An arginine reaches out from a β-strand of our target, amid a sheet of hydrophobic patches, polar side chains and acidic residues. The target is a pyridoxamine 5'-phosphate oxidase family protein from Actinomycetota, or possibly one domain of it.

Here is its sequence: MTVQTWLVDLSGDECARLLEAAVVGRLGVVIQGRPEIFPVSHVYDAESGSVAFPTGGHTKIHAALEWPWVAYEIDGLDESAETAWSVQVVGRAEEITDLELIERLSRLRAERVRWISGESVRWLRIVAVKVSGRRIQAVSPE

And here is the 67-residue minibinder we start from: SRDALFRLLAIIHFEDFQDFYDEAGGGDKEVVYAAKRASYEAALRSYGADDDRVERYLEVLDDLYNQ

Computed backbone of the complex, before any changes:
């Protein structure tokens, strides 16, 4: 019996809800022609619709600002429903320098991620060009 | 099964690569693919895939990329 699949685009609202609910994702960057993946704990700023995260002073991740195209991705599996999903934000990374914004984002992060030290001093955000989500499900033919 | 889900996730990550490549201004296709390939590997490991499964499903992703 052949397993068939359904690939469904998620709505923008569903993508936003998933981004808001998640706290950790994978940031894909290109640094000096080399791909790098950074697990980050992000904050979804509902006011701007932006994904933002502290860098922890890691100078390597800030090198991505030279070619700032990034892909930020969250995903999930549901074994009982035999579904997989992901949301990807493609855009340009930029450093946040607005201190009032940094204070607000830091407060939101403290409420969601309590295990991370508060020593970070720099923040990046992704100015989204495309936000897309997909869900795929295996369906047995009947 | 978890293997079926890993295969489905490969399809999604291939679509994610295409979106990233299409939107990344002037990006090298091989470099952009390598980034998404690394992201897929990290996802597999986060779900507990061992080295054999990681290798197997990276090959699935590579097959999609090379078609």
């Amino acid at each position: 019996m052949t397993v068939q699949t359904w690939l469904v685009d998620l709505s923008g609202d569903e993508c936003a809800r998933l981004l808001e609910a998640a706290v950790v994702g994978r940031l894909g960057v290109v640094i000096q022609g080399r791909p790098e993946i950074f697990p980050v704990s992000h904050v979804y700023d509902a006011e701007s619709g932006s994904v933002a995260f502290p860098t922890g002073g890691h100078t390597k991740i800030h090198a991505a600002l030279e070619w700032p195209w990034v892909a930020y991705e969250i995903d999930g599996l549901d074994e009982s429903a035999e579904t997989a999903w992901s949301v990807q934000v493609v855009g340009r990374a930029e450093e946040i320098t607005d201190l009032e914004l940094i204070e607000r984002l830091s407060r939101l992060r403290a409420e969601r991620v309590r295990w991370i030290s508060g020593e970070s001093v720099r923040w990046l955000r992704i100015v989204a060009v495309k936000v897309s989500g997909r869900r795929i499900q295996a369906v047995s033919p009947e | 099964s978890r293997d079926a889900l890993f295969r489905l996730l490969a399809i999604i990550h291939f679509e994610d690569f295409q979106d990233f490549y299409d939107e990344a201004g002037g990006g090298d296709k091989e470099v952009v693919y390598a980034a998404k390939r690394a992201s897929y590997e990290a996802a597999l490991r986060s779900y507990g895939a061992d080295d054999d499964r990681v290798e197997r499903y990276l090959e699935v992703l590579d097959d999609l990329y090379n078609q």

Every structure we discuss, and every change in binding, comes from computation, with no measurement behind it.

That arginine is the target's R134. The binder's first helix runs past it, offering E15, D16 and D19, with hydrophobic residues on either side. The second helix stretches from the target's P35 to its D75. We compare each variant with the incumbent, the best design so far.

## Asparagine at 23

We begin with E23→N, and the predicted effect is plainly negative. The binder's E23, at the end of helix 1, lies against the target's V90, V129 and K130. Asparagine keeps the latter two but loses V90, and the binder's F20 slips off the target's W69. A shorter, uncharged side chain probably fills this spot less well, so glutamate stays.

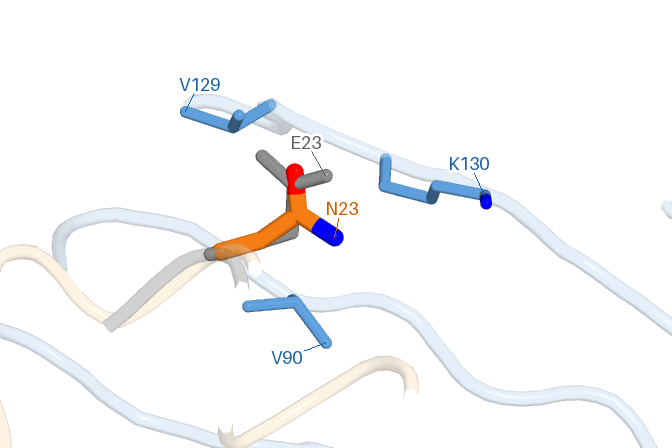
E23→N beside the target's V90, V129 and K130, with the old side chain gray, the new one orange and target residues blue. Dashes in these pictures mark polar contacts in a single prediction; the discussion ignores those that don't recur across predictions.

## Aspartate at 23

For E23→D, the predicted effect is strongly negative. The model can no longer place the binder with confidence. Aspartate keeps the charge but is a methylene shorter, which suggests that reach matters here. It is also less comfortable in a helix.

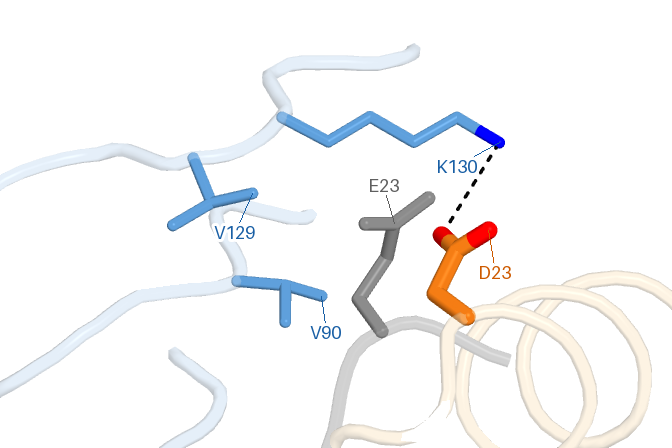
E23→D with the target's V90, V129 and K130.

## Positions 9 and 47

Together, L9→D and Y47→G have a large negative predicted effect, with no reliable pose. In the incumbent, L9 rests on the target's L77 and A84, while Y47 hydrogen-bonds to D75 and to the backbone of D75 and G76. One substitution puts charge on a hydrophobic patch and the other removes a whole side chain. Either could be responsible.

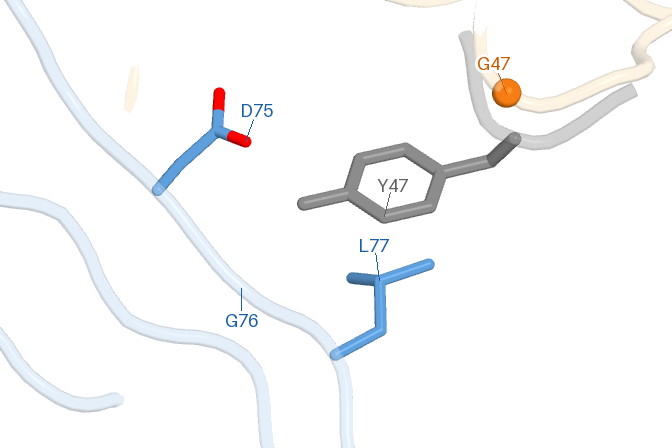
Y47→G near the target's D75, G76 and L77, with the variant laid onto the earlier pose.

## Asparagine at 16

Next comes D16→N, whose predicted effect is strongly positive. The binder's D16, midway along helix 1, forms a salt bridge with R134, but also sits close to the target's acidic E73. Asparagine has nearly the same shape, no charge, and an amide that both donates and accepts hydrogen bonds. It bonds to E73 and R134 and preserves the contacts with S86 and Q88.

Around it, the binder's K36 gains a salt bridge with E73, and H13 and S39 gain hydrogen bonds to the target's D75 and R26. Relieving the repulsion seems to be worth more than the old salt bridge. This variant becomes the incumbent.

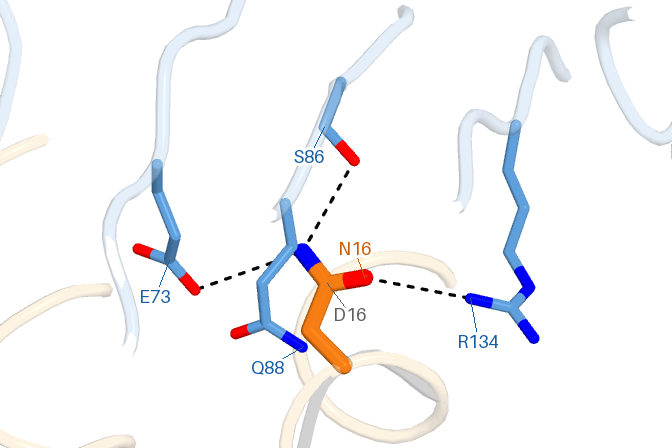
D16→N among the target's E73, S86, Q88 and R134.

## Positions 13 and 38

With H13→M and A38→L, the predicted effect is clearly positive. In helix 1, methionine trades histidine's hydrogen bond to the target's D75 for packing against E73. In helix 2, leucine covers the target's P35 as well as the I37 that alanine touched. Extra buried nonpolar surface is a plausible explanation, though we cannot divide the credit. Both substitutions join N16 in the new incumbent.

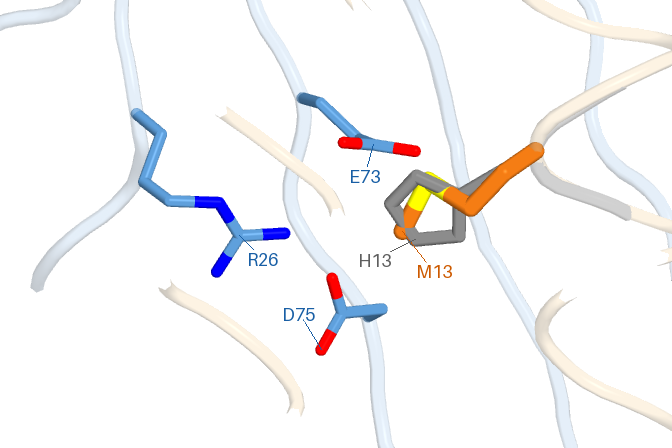
H13→M with the target's R26, E73 and D75.

## Valine at 35

A35→V has an essentially neutral predicted effect. The binder's A35, in helix 2, touches the target's P35, and valine extends the contact to G28. There appears to be room for the larger group but little reward, so we keep alanine.

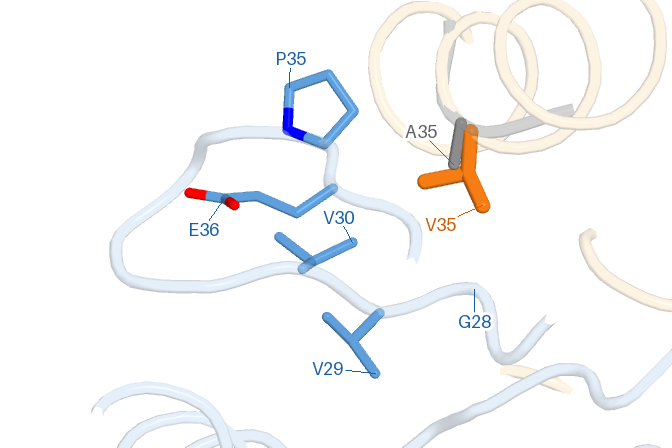
A35→V beside the target's G28, V30 and P35.

## Phenylalanine at 47

Now take Y47→F: the predicted effect is sharply negative. Phenylalanine still lies against the target's G76 and L77, and touches D75, but the hydrogen bonds to D75 and the neighboring backbone are gone. Since only a hydroxyl has been removed, we can infer that those bonds anchor helix 2. Tyrosine stays.

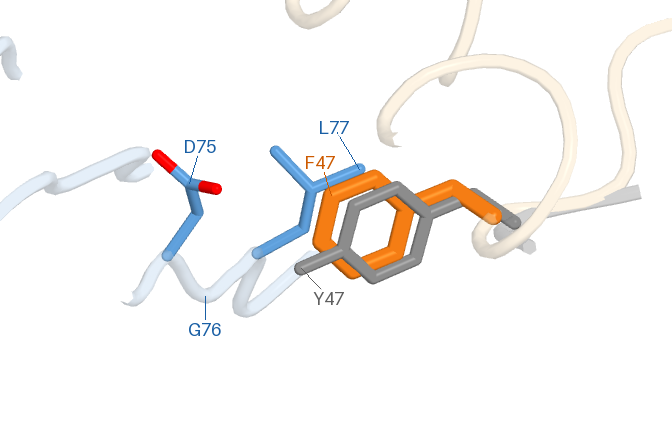
Y47→F against the target's D75, G76 and L77.

## Positions 8 and 27

The pair L8→R and G27→I leaves the prediction about level. In helix 1, L8 contacts the target's T5, I136, Q137 and A138. Arginine keeps T5 and I136 and hydrogen-bonds to the backbone of E82. In the binder's loop, G27 only grazes the target's W67, whereas isoleucine meets V30, W67 and W69. However, the binder's A24 leaves W67, and N16 loses its bond to R134. Gains and losses may cancel, and neither substitution is retained.

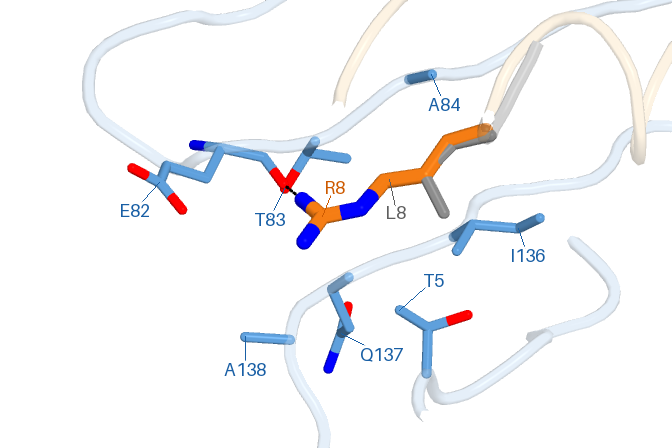
L8→R near the target's T5, E82, I136, Q137 and A138.

## Isoleucine at 34

The predicted effect of A34→I is heavily negative. Both side chains touch the target's P35, so the bulk buys no new partner. Elsewhere, despite some fresh packing, the binder's D19 loses its salt bridge with R134, M13 leaves E73, and E23 leaves K130. Perhaps a branched residue wedged into helix 2 disturbs the seating of helix 1. Alanine remains.

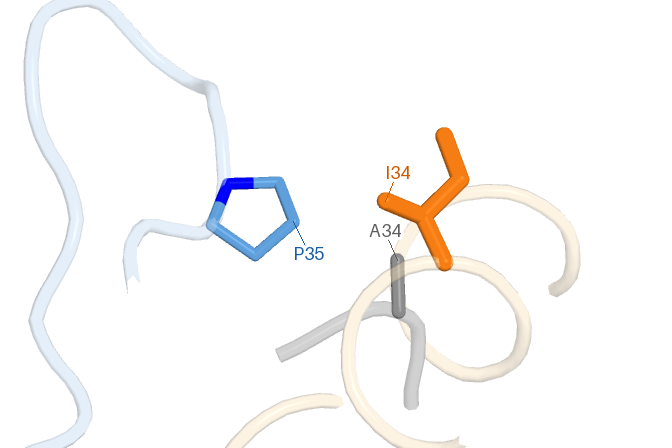
A34→I against the target's P35.

## Tyrosine at 23

E23→Y makes no appreciable predicted difference. The incumbent's glutamate contacts the target's V90 and K130, and tyrosine contacts V129 and K130, while the binder's E15 and D19 each lose a salt bridge. A negative charge thus seems dispensable if the side chain is long enough to pack. With nothing gained, we keep E23.

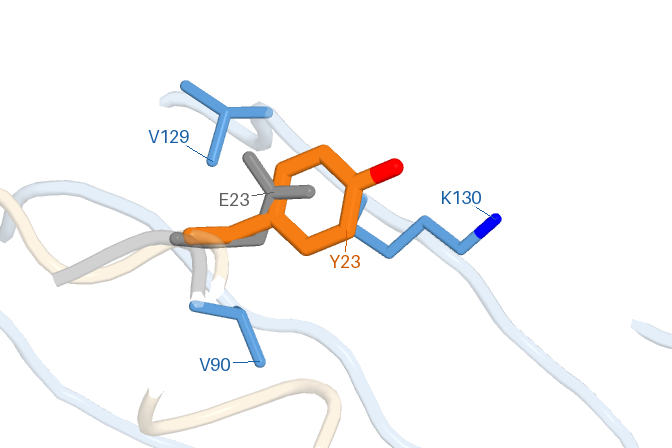
E23→Y beside the target's V90, V129 and K130.

## Glutamate at 9

From L9→E we get a strongly negative predicted effect and no trustworthy pose. By now the binder's L9 only brushes the target's D75, L77 and A84, so lost packing hardly explains this. More likely, a carboxylate is unwelcome between hydrophobic groups and the acidic D75, which would also fit the earlier variant containing D9.

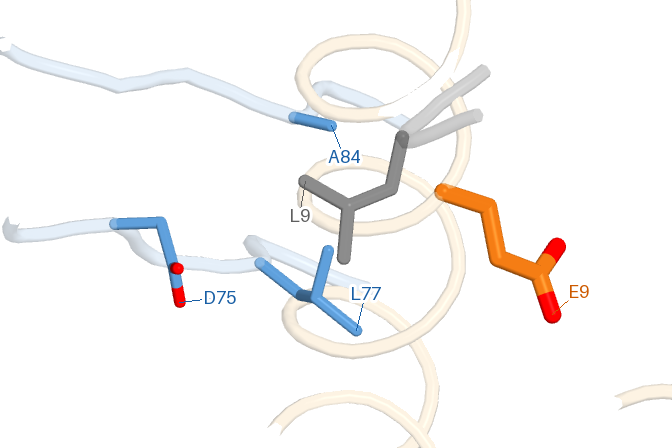
L9→E near the target's D75, L77 and A84, with the variant laid onto the earlier pose.

## Glutamine at 8

With L8→Q, the predicted effect is roughly neutral. Glutamine gives up the target's T5, Q137 and A138, but keeps I136, touches T83 and hydrogen-bonds to the backbone of E82 and A84. Polar contacts can apparently stand in for some of leucine's packing. The incumbent is unchanged.

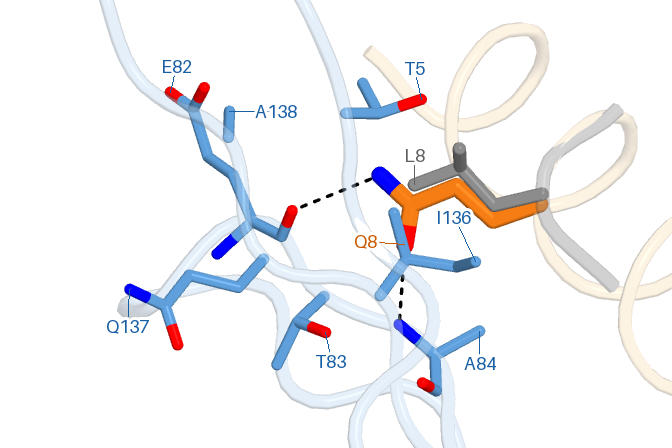
L8→Q among the target's T5, E82, T83, A84 and I136.

## Positions 8 and 31

Combine L8→R with V31→L, and the predicted effect is strongly negative. Arginine touches the target's I136 and A138, this time without a backbone hydrogen bond. In helix 2, V31 sits on the target's V30 and P35, whereas leucine reaches only G33. The E15 salt bridge to R134 also goes. Because R8 appeared in a neutral variant, suspicion falls on L31, but we have not isolated it.

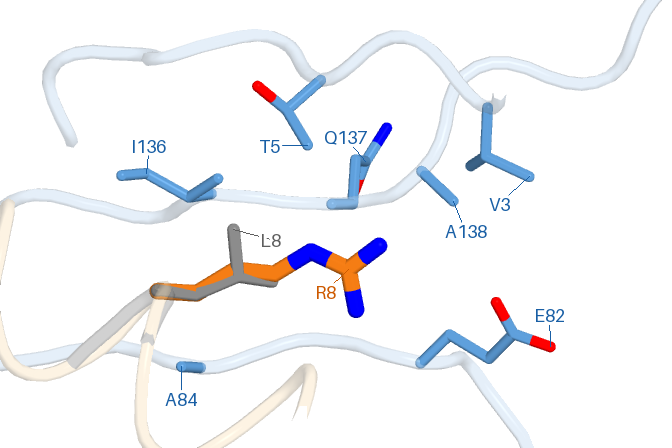
L8→R with the target's T5, E82, I136 and A138.

## Glycine at 15

E15→G carries a large negative predicted effect, and the binder's placement becomes uncertain. The glutamate lies along the target's R134 and forms a salt bridge with it. Neutral variants have lost that bridge, so it is probably only part of the story. Glycine also removes the packing and tends to destabilize the middle of a helix.

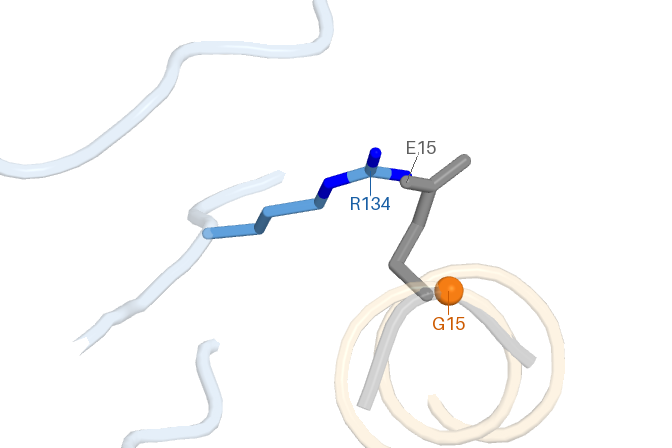
E15→G beside the target's R134.

## Positions 11 and 31

For I11→V with V31→L, the predicted effect is plainly negative. Valine still touches the target's I136, while leucine keeps P35 but loses V30. The whole binder shifts, with L8 and I12 gaining contacts as N16 leaves the target's Q88 and M13 leaves E73. Both variants containing L31 lose V30, hinting that valine fits better, though the change at 11 may contribute.

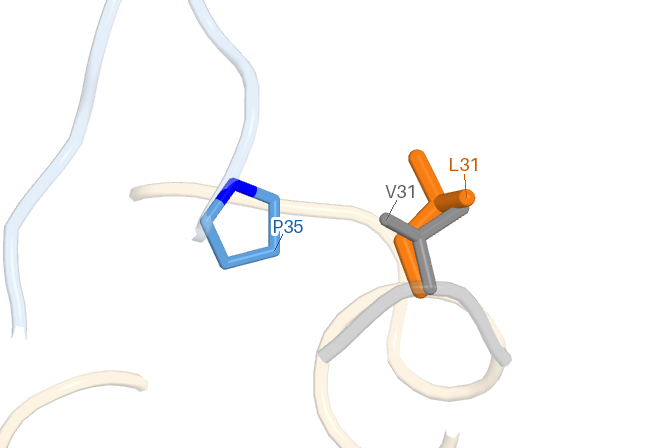
V31→L at the target's P35, with the old binder laid onto the new pose.

## Lysine at 12

I12→K gives a severely negative predicted effect, without a dependable pose. The binder's I12 nestles against the target's A84, W85 and I136. Lysine would probably bury a positive charge in that nonpolar patch, close to R134. We keep isoleucine.

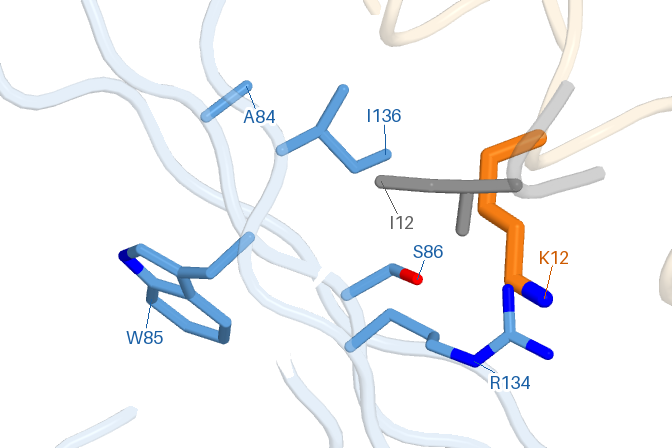
I12→K among the target's A84, W85, R134 and I136.

## Histidine at 19

Turning to D19→H, we find a strongly negative predicted effect and no convincing placement. The binder's D19 forms salt bridges with the target's K130 and R134 and a hydrogen bond with S132. A bulkier, mostly neutral histidine is unlikely to reproduce that network, so aspartate stays.

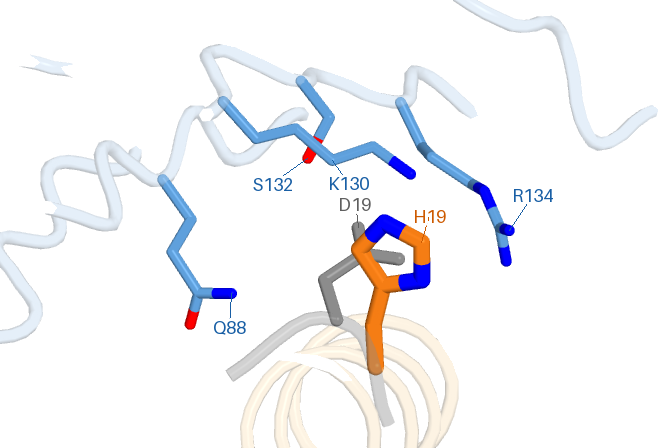
D19→H with the target's K130, S132 and R134.

## Arginine at 23

The predicted effect of E23→R is strongly negative. Where glutamate rested on the target's V90 and K130, arginine brings a like charge close to K130. The binder's D19 also loses its packing on K130 and its bond to S132. Arginine has ample length, so repulsion is the likely problem.

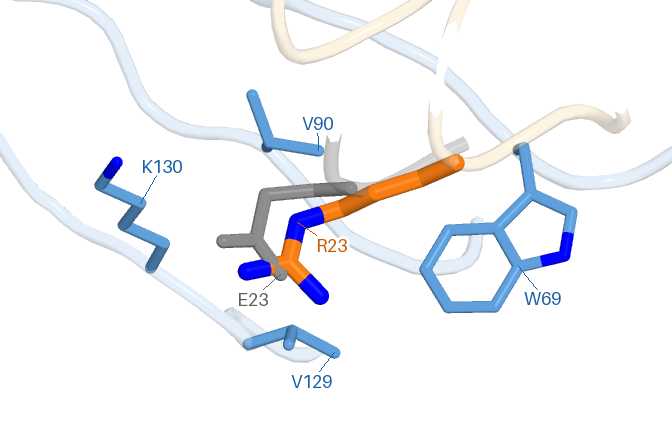
E23→R near the target's W69, V90, V129 and K130.

## What this target asks for

The best design overall carries D16→N, H13→M and A38→L. It has a confidently modelled interface and is predicted to bind far better than the start.

Its sequence is: SRDALFRLLAIIMFENFQDFYDEAGGGDKEVVYAAKRLSYEAALRSYGADDDRVERYLEVLDDLYNQ

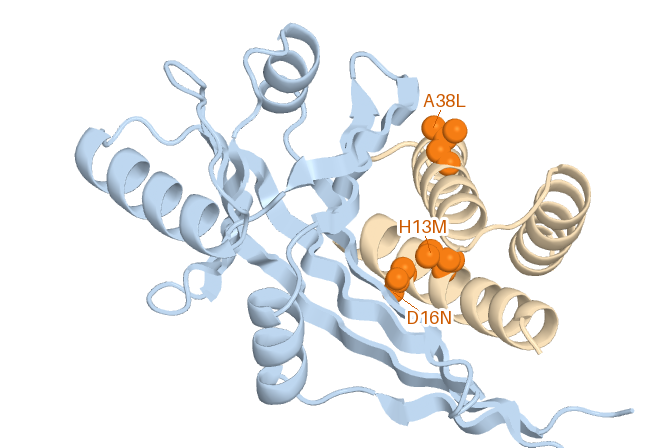
The final complex, with the target pale blue, the binder pale orange and side chains that differ from the start as orange spheres.

The predictions favor a first helix whose chemistry follows the target closely. Keep acidic E15 and D19 facing the target's R134 and K130, but put a neutral amide at binder position 16, where the target's E73 is also near. Keep I12 hydrophobic against W85 and I136. Position 23 prefers a long side chain without positive charge, while position 8 can accept a polar one.

On the second helix, the predictions favor Y47 with its hydroxyl, a small residue at 34 and, more tentatively, valine at 31. L38 is favored together with M13. They argue against acids at 9, lysine at 12, glycine at 15 and histidine at 19, and above all against placing a charge without checking all of its neighbors.